Client: What is the starting design, and how does it sit?

Consultant: It is a nanobody against an ATP-cone domain-containing protein from the Microgenomates group, with each chain numbered sequentially. All structures and binding outcomes here are computed predictions, not laboratory measurements.

Client: The target sequence is: MKLWYDIEAMELMIRKRNGNLEPYDAEKIVRVTTAAGLRPIDASELAEKVTRWIELQAKKNPQVTSIQIRDKVFKELEKVNKYASGLYAWYQNLKDKKYTARD

The starting nanobody is: QVQLVESGGGLVQPGGSLRLSCVDSRSIAGIDLMNWYRQAPGKERELVAALASSGSTYYADSVKGRFTISRDNAKNTVYLQMRDLKPEDTAVYYCNLYDDSTGTLLPWGQGTQVTVSS

Backbone model:
């Protein structure tokens, strides 16, 4: 635990739709939900909730996926802004089809 | 300068048409999601239309069949063509542009006023 704090080991690795790993970036959630129509303060609060949830999931299973994050973000958006949740769902579905429908 | 500039608004009668423009001084070729929103006084900002880089579009139910979102990469411009305008379309219209590959959201502009009145 202490070593992680010393070398940016606090970075959570996320498995993307294409199978690659990349560091978790909470600011990306802030930016995409702001793009979906949330006020910056609401986007920041949502991102904090999602980050805490991801940290708990990573303790159970270190392979947190971008799909799991997408689903959590959508559920939180539904609680606060139906327009933002609708756009987010549509856009994420396009990205899912790109990676799952291509063979 | 990273601020988007919306233009093309104005006063029109019901049934009229307007084309809104959203211009960025930088190239839009790398933008993954292009959106138009609107906000009437005392109301929440609501989605009007979205265009993904794939060409796929998403429209609010209230504007389907009347509004068309498009882009011209050579002009660094995103458009919202509005037809059969109604008084309930009266609002300030904003665009935003999102680069999903970098997670970059371009700052909102000041918007352009559309007023539809008889």
């Amino acid at each position: 635990m202490k070593l992680w704090y010393d070398i940016e080991a606090m970075e959570l690795m996320i498995r993307k739709r294409n199978g690659n790993l990349e560091p978790y970036d909470a600011e990306k959630i802030v930016r995409v939900t702001t793009a979906a129509g949330l006020r910056p303060i609401d986007a920041s609060e949502l991102a904090e909730k999602v980050t805490r949830w991801i940290e708990l999931q990573a303790k159970k299973n270190p392979q947190v996926t971008s799909i799991q994050i997408r689903d959590k973000v959508f559920k939180e958006l539904e609680k606060v802004n139906k327009y933002a949740s609708g756009l987010y769902a549509w856009y994420q579905n396009l990205k899912d089809k790109k990676y799952t429908a291509r063979d | 300068q990273v601020q988007l500039v919306e233009s093309g608004g104005g006063l029109v009668q019901p049934g009229g048409s307007l084309r809104l423009s959203c211009v960025d001084s930088r190239s839009i070729a790398g933008i993954d999601l292009m959106n138009w929103y609107r906000q009437a006084p005392g109301k929440e900002r609501e989605l009007v239309a979205a265009l993904a880089s794939s060409g796929s579009t998403y429209y609010a139910d209230s504007v389907k069949g009347r509004f068309t979102i498009s882009r011209d990469n050579a002009k660094n411009t995103v458009y919202l063509q509005m037809r059969d305008l109604k008084p309930e379309d009266t609002a300030v219209y904003y665009c935003n542009l999102y680069d999903d590959s970098t997670g970059t959201l371009l700052p909102w502009g000041q918007g352009t006023q559309v007023t539809v009145s008889s």

Consultant: The binder covers two helical stretches of the target. Its Asn35, Tyr37 and Asn96 hydrogen-bond to the backbone at target Ala35, while CDR3 lies along target Arg31 to Ala35. CDR1 and CDR2 meet the other helix around target Trp90.

Client: Thr57, in CDR2, only grazes target Trp90. Can Thr57Leu out-bind the starting design?

Consultant: No, it is predicted to fall short, with no reliable pose. So faint an original contact hardly explains the loss.

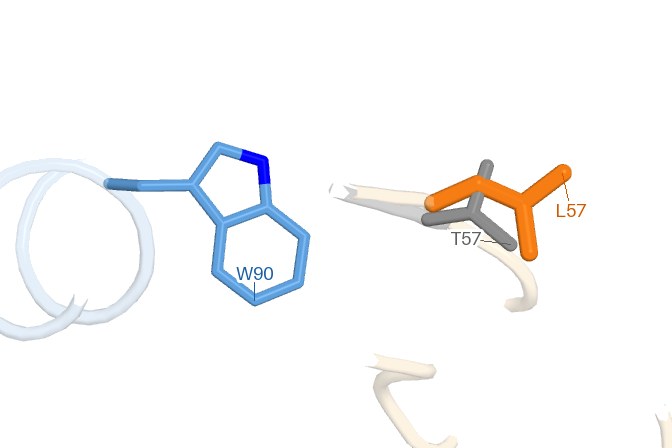
Thr57Leu near target Trp90, with the old side chain gray, the new one orange and target residues blue. These views use one predicted model apiece and draw its polar contacts as dashes; the text follows the consensus of the predictions, so the two can differ.

Client: Gly103, in CDR3, hydrogen-bonds through its backbone to target Arg31. Does Gly103Ser bind more tightly or more loosely?

Consultant: Neither; predicted binding is about the same, so glycine stays. The bond persists, presumably because it needs no side chain.

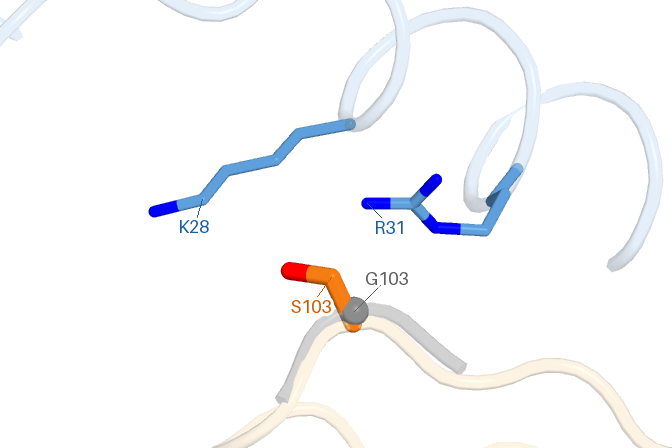
Gly103Ser with target Lys28 and Arg31.

Client: Tyr58, in CDR2, rests against target Gly86, Leu87 and Trp90. Does Tyr58Gln disrupt association?

Consultant: Yes, predicted association weakens. Glutamine keeps only Trp90, and its polar amide probably suits this greasy patch poorly.

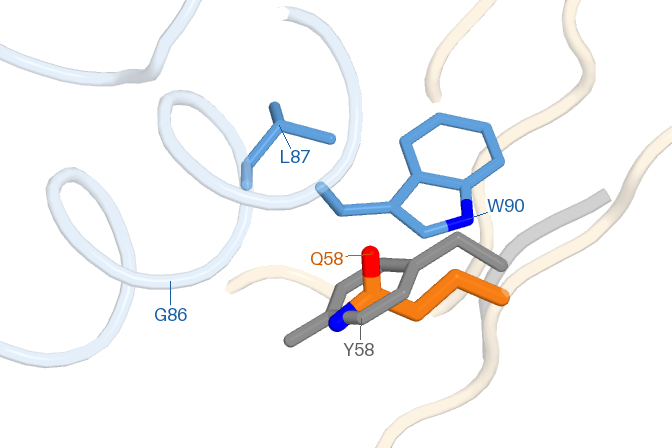
Tyr58Gln with target Gly86, Leu87 and Trp90.

Client: Ala52, in CDR2, touches target Trp90, and Leu105, in CDR3, covers target Thr34 and Ala35. Can Ala52Lys with Leu105Thr beat the incumbent, still our starting design?

Consultant: No, the prediction falls far short and yields no trustworthy pose. Both mutations bring polarity to nonpolar contacts, but their effects cannot be separated.

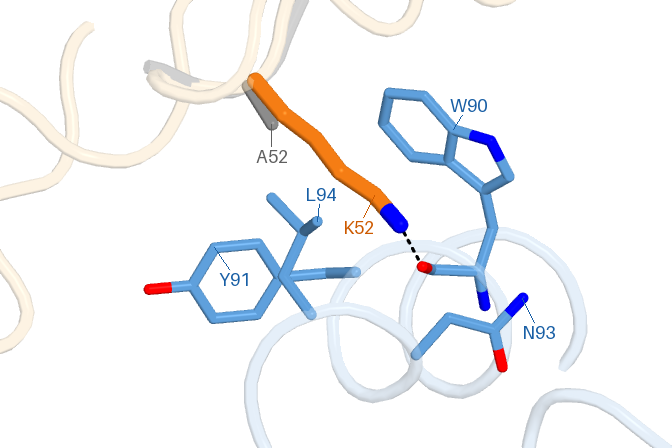
Ala52Lys with target Trp90, Tyr91 and Leu94.

Client: Is binding tighter or looser with just Ala52Gln, at that Trp90 contact?

Consultant: Much looser, by prediction, and again the placement is uncertain. A flexible polar chain may fit badly against the target's ring.

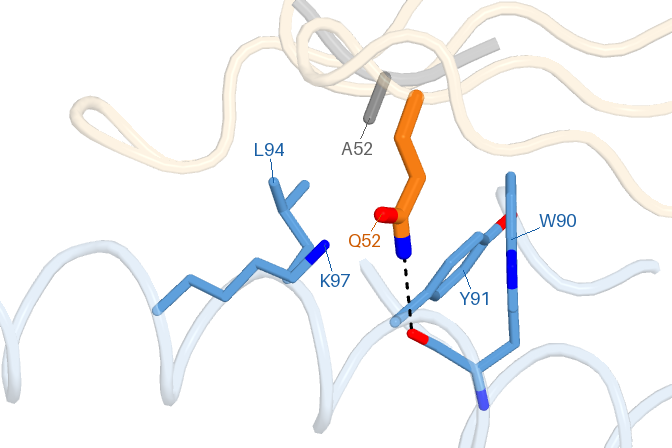
Ala52Gln with target Trp90, Tyr91 and Leu94.

Client: Does Ala52His, in the same spot, disrupt association?

Consultant: No, modelled association is essentially unaffected, and alanine stays. Histidine reaches target Trp90, Tyr91 and Leu94, while binder Asp32 gains packing and a hydrogen bond with Tyr91. A flat ring apparently fits, though extra contacts need not bring an advantage.

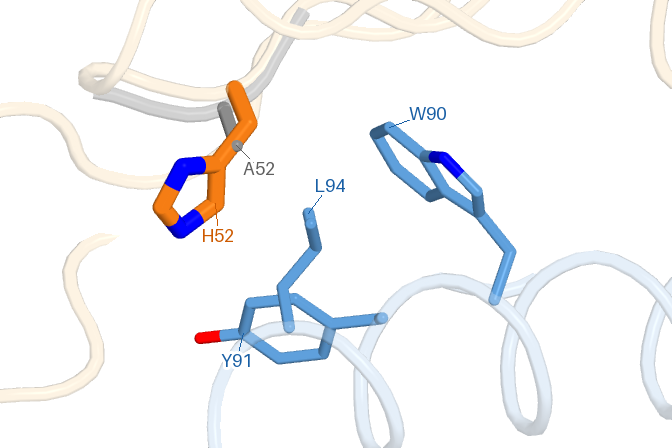
Ala52His with target Trp90, Tyr91 and Leu94.

Client: Leu33, in CDR1, meets target Trp90 and Tyr91, and Tyr58 covers target Gly86, Leu87 and Trp90. Can Leu33Trp with Tyr58Met out-bind the incumbent?

Consultant: Yes, the pair is predicted to, and becomes the incumbent. Trp33 bridges both helices, touching target Ala35, Ala36, Leu87 and Tyr91. Met58 retains Leu87 and Trp90, while binder Glu46 stops packing against target Tyr83. The broad indole may fill the space between the helices, but neither mutation can be credited alone.

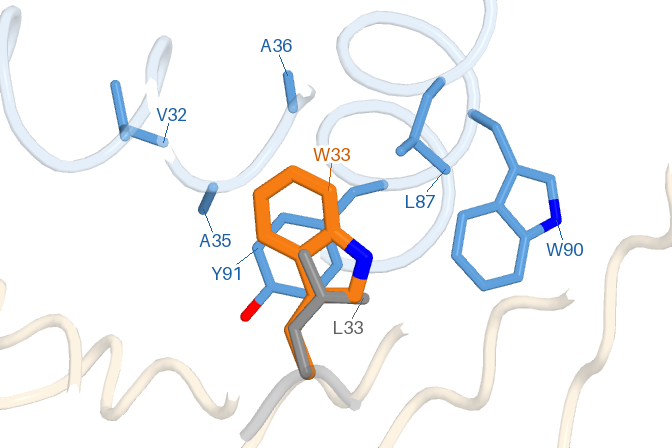
Leu33Trp with target Ala35, Ala36, Leu87, Trp90 and Tyr91.

Client: Ser56, in CDR2, touches target Leu94. Does Ser56Asp tighten or loosen binding?

Consultant: It tightens predicted binding and is carried forward. Aspartate touches both Trp90 and Leu94, and binder Ala52 gains target Tyr91. CDR2 may sit more snugly; no new salt bridge explains the gain.

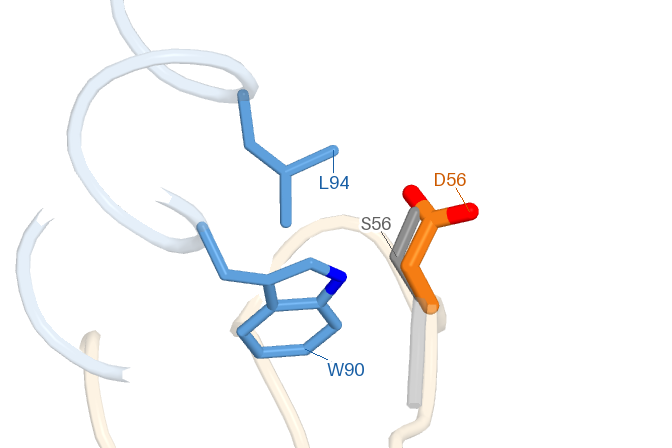
Ser56Asp with target Trp90 and Leu94.

Client: Tyr98, in CDR3, lies across target Arg31, Val32 and Ala35. Does Tyr98Ile disrupt association?

Consultant: Yes, severely in the prediction, leaving no dependable pose. A short, branched chain probably cannot cover the helix as the ring does.

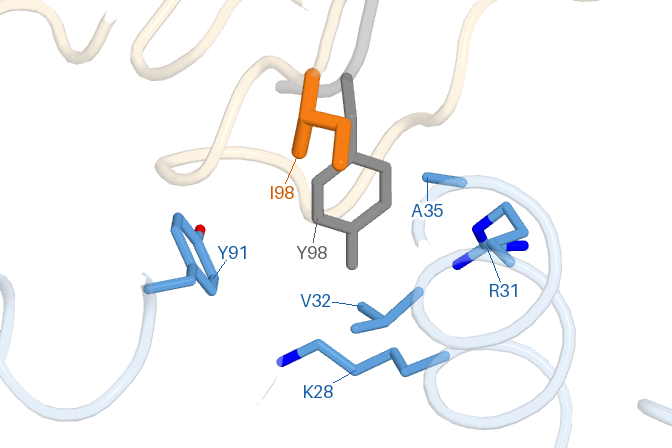
Tyr98Ile with target Arg31, Val32 and Ala35.

Client: In CDR2, Ala50 now contacts target Trp90 and Tyr91, while Ser54 skims target Leu94. Can Ala50Gly with Ser54Gln beat the incumbent?

Consultant: No, computed binding falls far short. Gly50 hardly reaches Trp90, Gln54 only brushes target Lys98, and binder Ala52 loses Trp90. Removing the methyl may leave a cavity, though either mutation could be responsible.

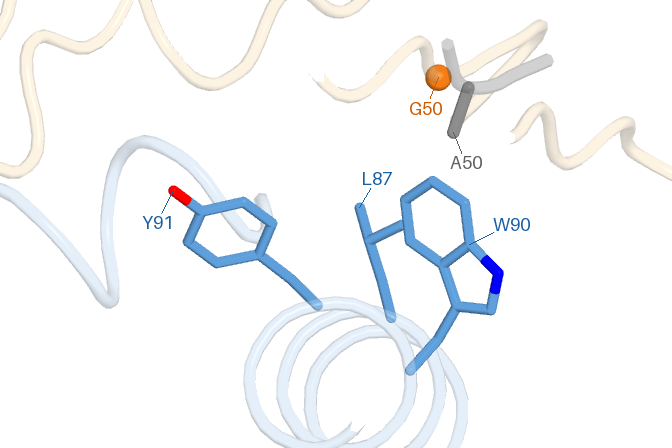
Ala50Gly with target Leu87, Trp90 and Tyr91.

Client: Asp100, in CDR3, forms a salt bridge with target Lys95. Is Asp100Lys tighter or looser?

Consultant: Far looser, as modelled, with no credible pose. The reversal likely replaces attraction to Lys95 with repulsion.

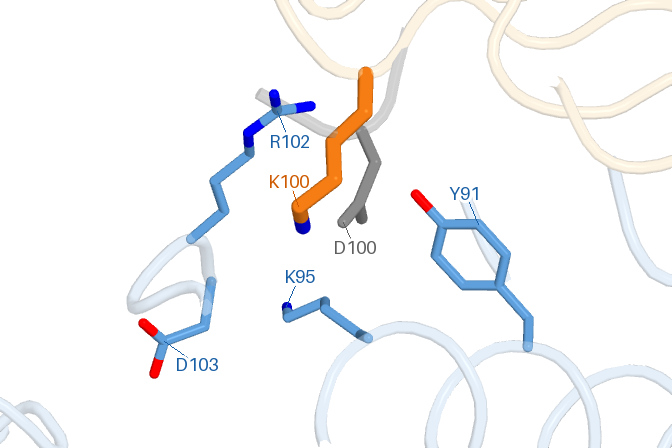
Asp100Lys with target Tyr91 and Lys95.

Client: Leu105 still covers target Thr34 and Ala35. Does Leu105Ile disrupt association?

Consultant: Yes, predicted association is weaker. Isoleucine touches the same residues, so the contacts leave this unexplained; branching nearer the backbone may fit less well.

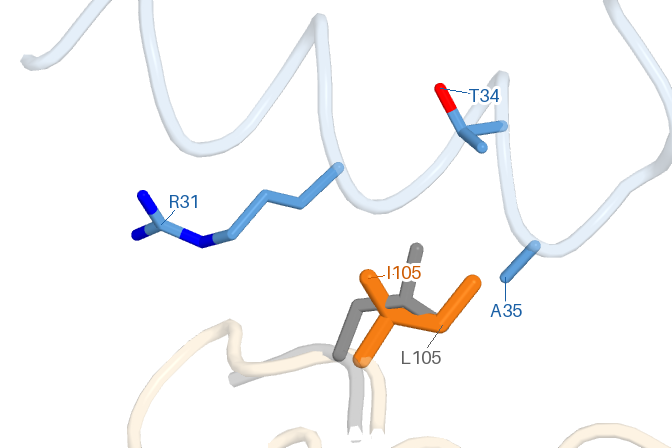
Leu105Ile with target Thr34 and Ala35.

Client: Trp33 currently touches target Val32, Ala35, Ala36 and Tyr91, and Leu105 keeps its two partners. Can Trp33Ile with Leu105Phe out-bind the incumbent?

Consultant: No, it is expected to fall far short, and its pose is unresolved. Isoleucine could leave a gap or phenylalanine could crowd the helix; this mutant cannot tell us which.

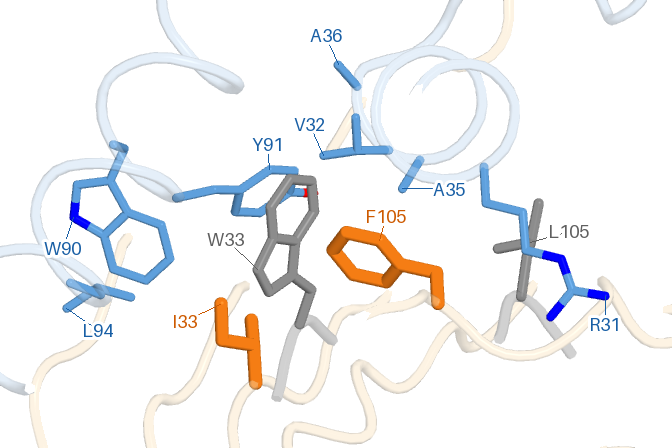
Trp33Ile and Leu105Phe with target Arg31, Val32, Ala35, Ala36 and Tyr91.

Client: Ala52 sits against target Trp90 and Tyr91. Does Ala52Ser bind more tightly or more loosely?

Consultant: More loosely, the prediction says. Serine makes only glancing contact with Trp90 and Leu94, perhaps because a small hydroxyl group prefers water to this nonpolar surface.

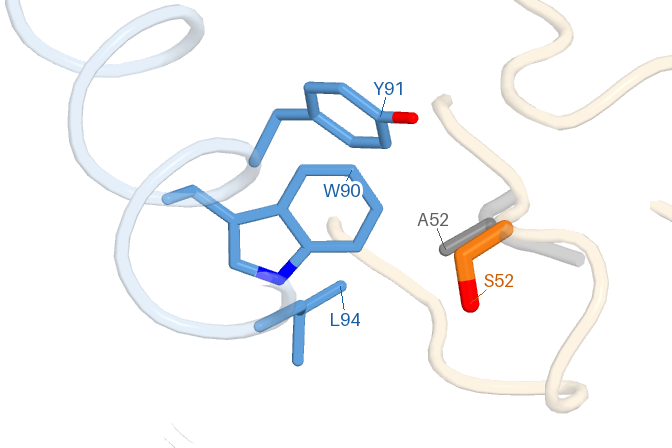
Ala52Ser with target Trp90, Tyr91 and Leu94.

Client: Does Ala52Tyr, facing those same two rings, disrupt association?

Consultant: No, predicted association is promoted, making this mutant the incumbent. Tyrosine spans target Trp90, Tyr91, Leu94, Lys95 and Lys98. Binder Asp32 gains a salt bridge to Lys98, and binder Tyr98 reaches Tyr91. Meanwhile, Met58 loses target Leu87 and Asp100 loses its salt bridge. The site seems to welcome rings, with tyrosine covering more than histidine.

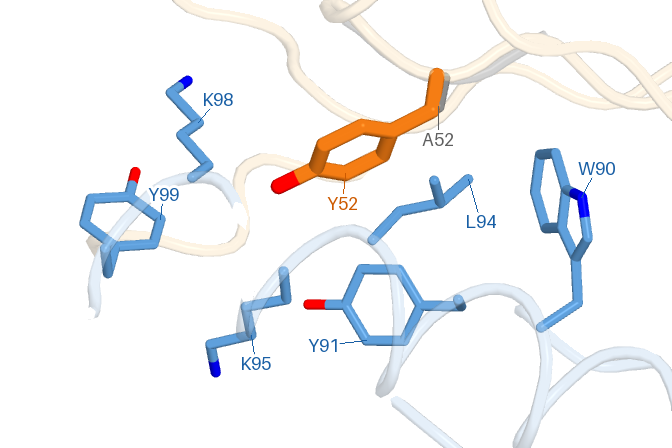
Ala52Tyr with target Trp90, Tyr91, Leu94, Lys95 and Lys98.

Client: Gly103 still bonds to target Arg31. Can Gly103Ser out-bind this incumbent?

Consultant: No, the predictions tie, so glycine remains. Serine keeps the backbone bond and adds contact with target Lys28, apparently too peripheral to matter.

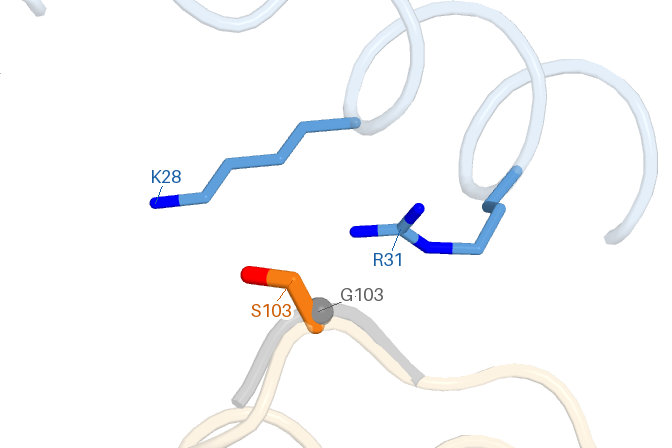
Gly103Ser with target Lys28 and Arg31.

Client: Which design is best overall?

Consultant: The one carrying Leu33Trp, Ala52Tyr, Ser56Asp and Tyr58Met. It is predicted to bind far better than the start, with a confidently modelled interface.

Its sequence is: QVQLVESGGGLVQPGGSLRLSCVDSRSIAGIDWMNWYRQAPGKERELVAALYSSGDTMYADSVKGRFTISRDNAKNTVYLQMRDLKPEDTAVYYCNLYDDSTGTLLPWGQGTQVTVSS

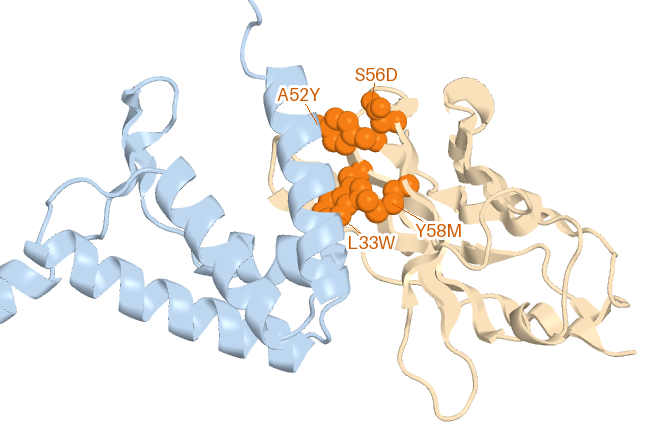
The final complex, with the target pale blue, the binder pale orange and the mutated side chains as orange spheres.

Client: What does this target want from a binder?

Consultant: The predictions favor broad aromatic cover of its two helices: binder Tyr52 along target Trp90 to Lys98, Tyr98 across target Arg31 to Ala35, and Trp33 between them, though Trp33 is supported only alongside Met58. Nonpolar Leu47, Ala50, Met58 and Leu105 complete the packing. Binder Asn35, Tyr37 and Asn96 hold the backbone around target Ala35 throughout, but are never varied.

They also favor aspartate at binder 56, and acidic Asp32 and Asp100 near the target's lysines. In the final model, Asp100 packs against target Tyr91 and Lys95 and hydrogen-bonds to Tyr99. Binder 103 accepts glycine or serine.

They argue against glutamine or serine at 52, glutamine at 58, leucine at 57, lysine at 100, and isoleucine at 98 or 105.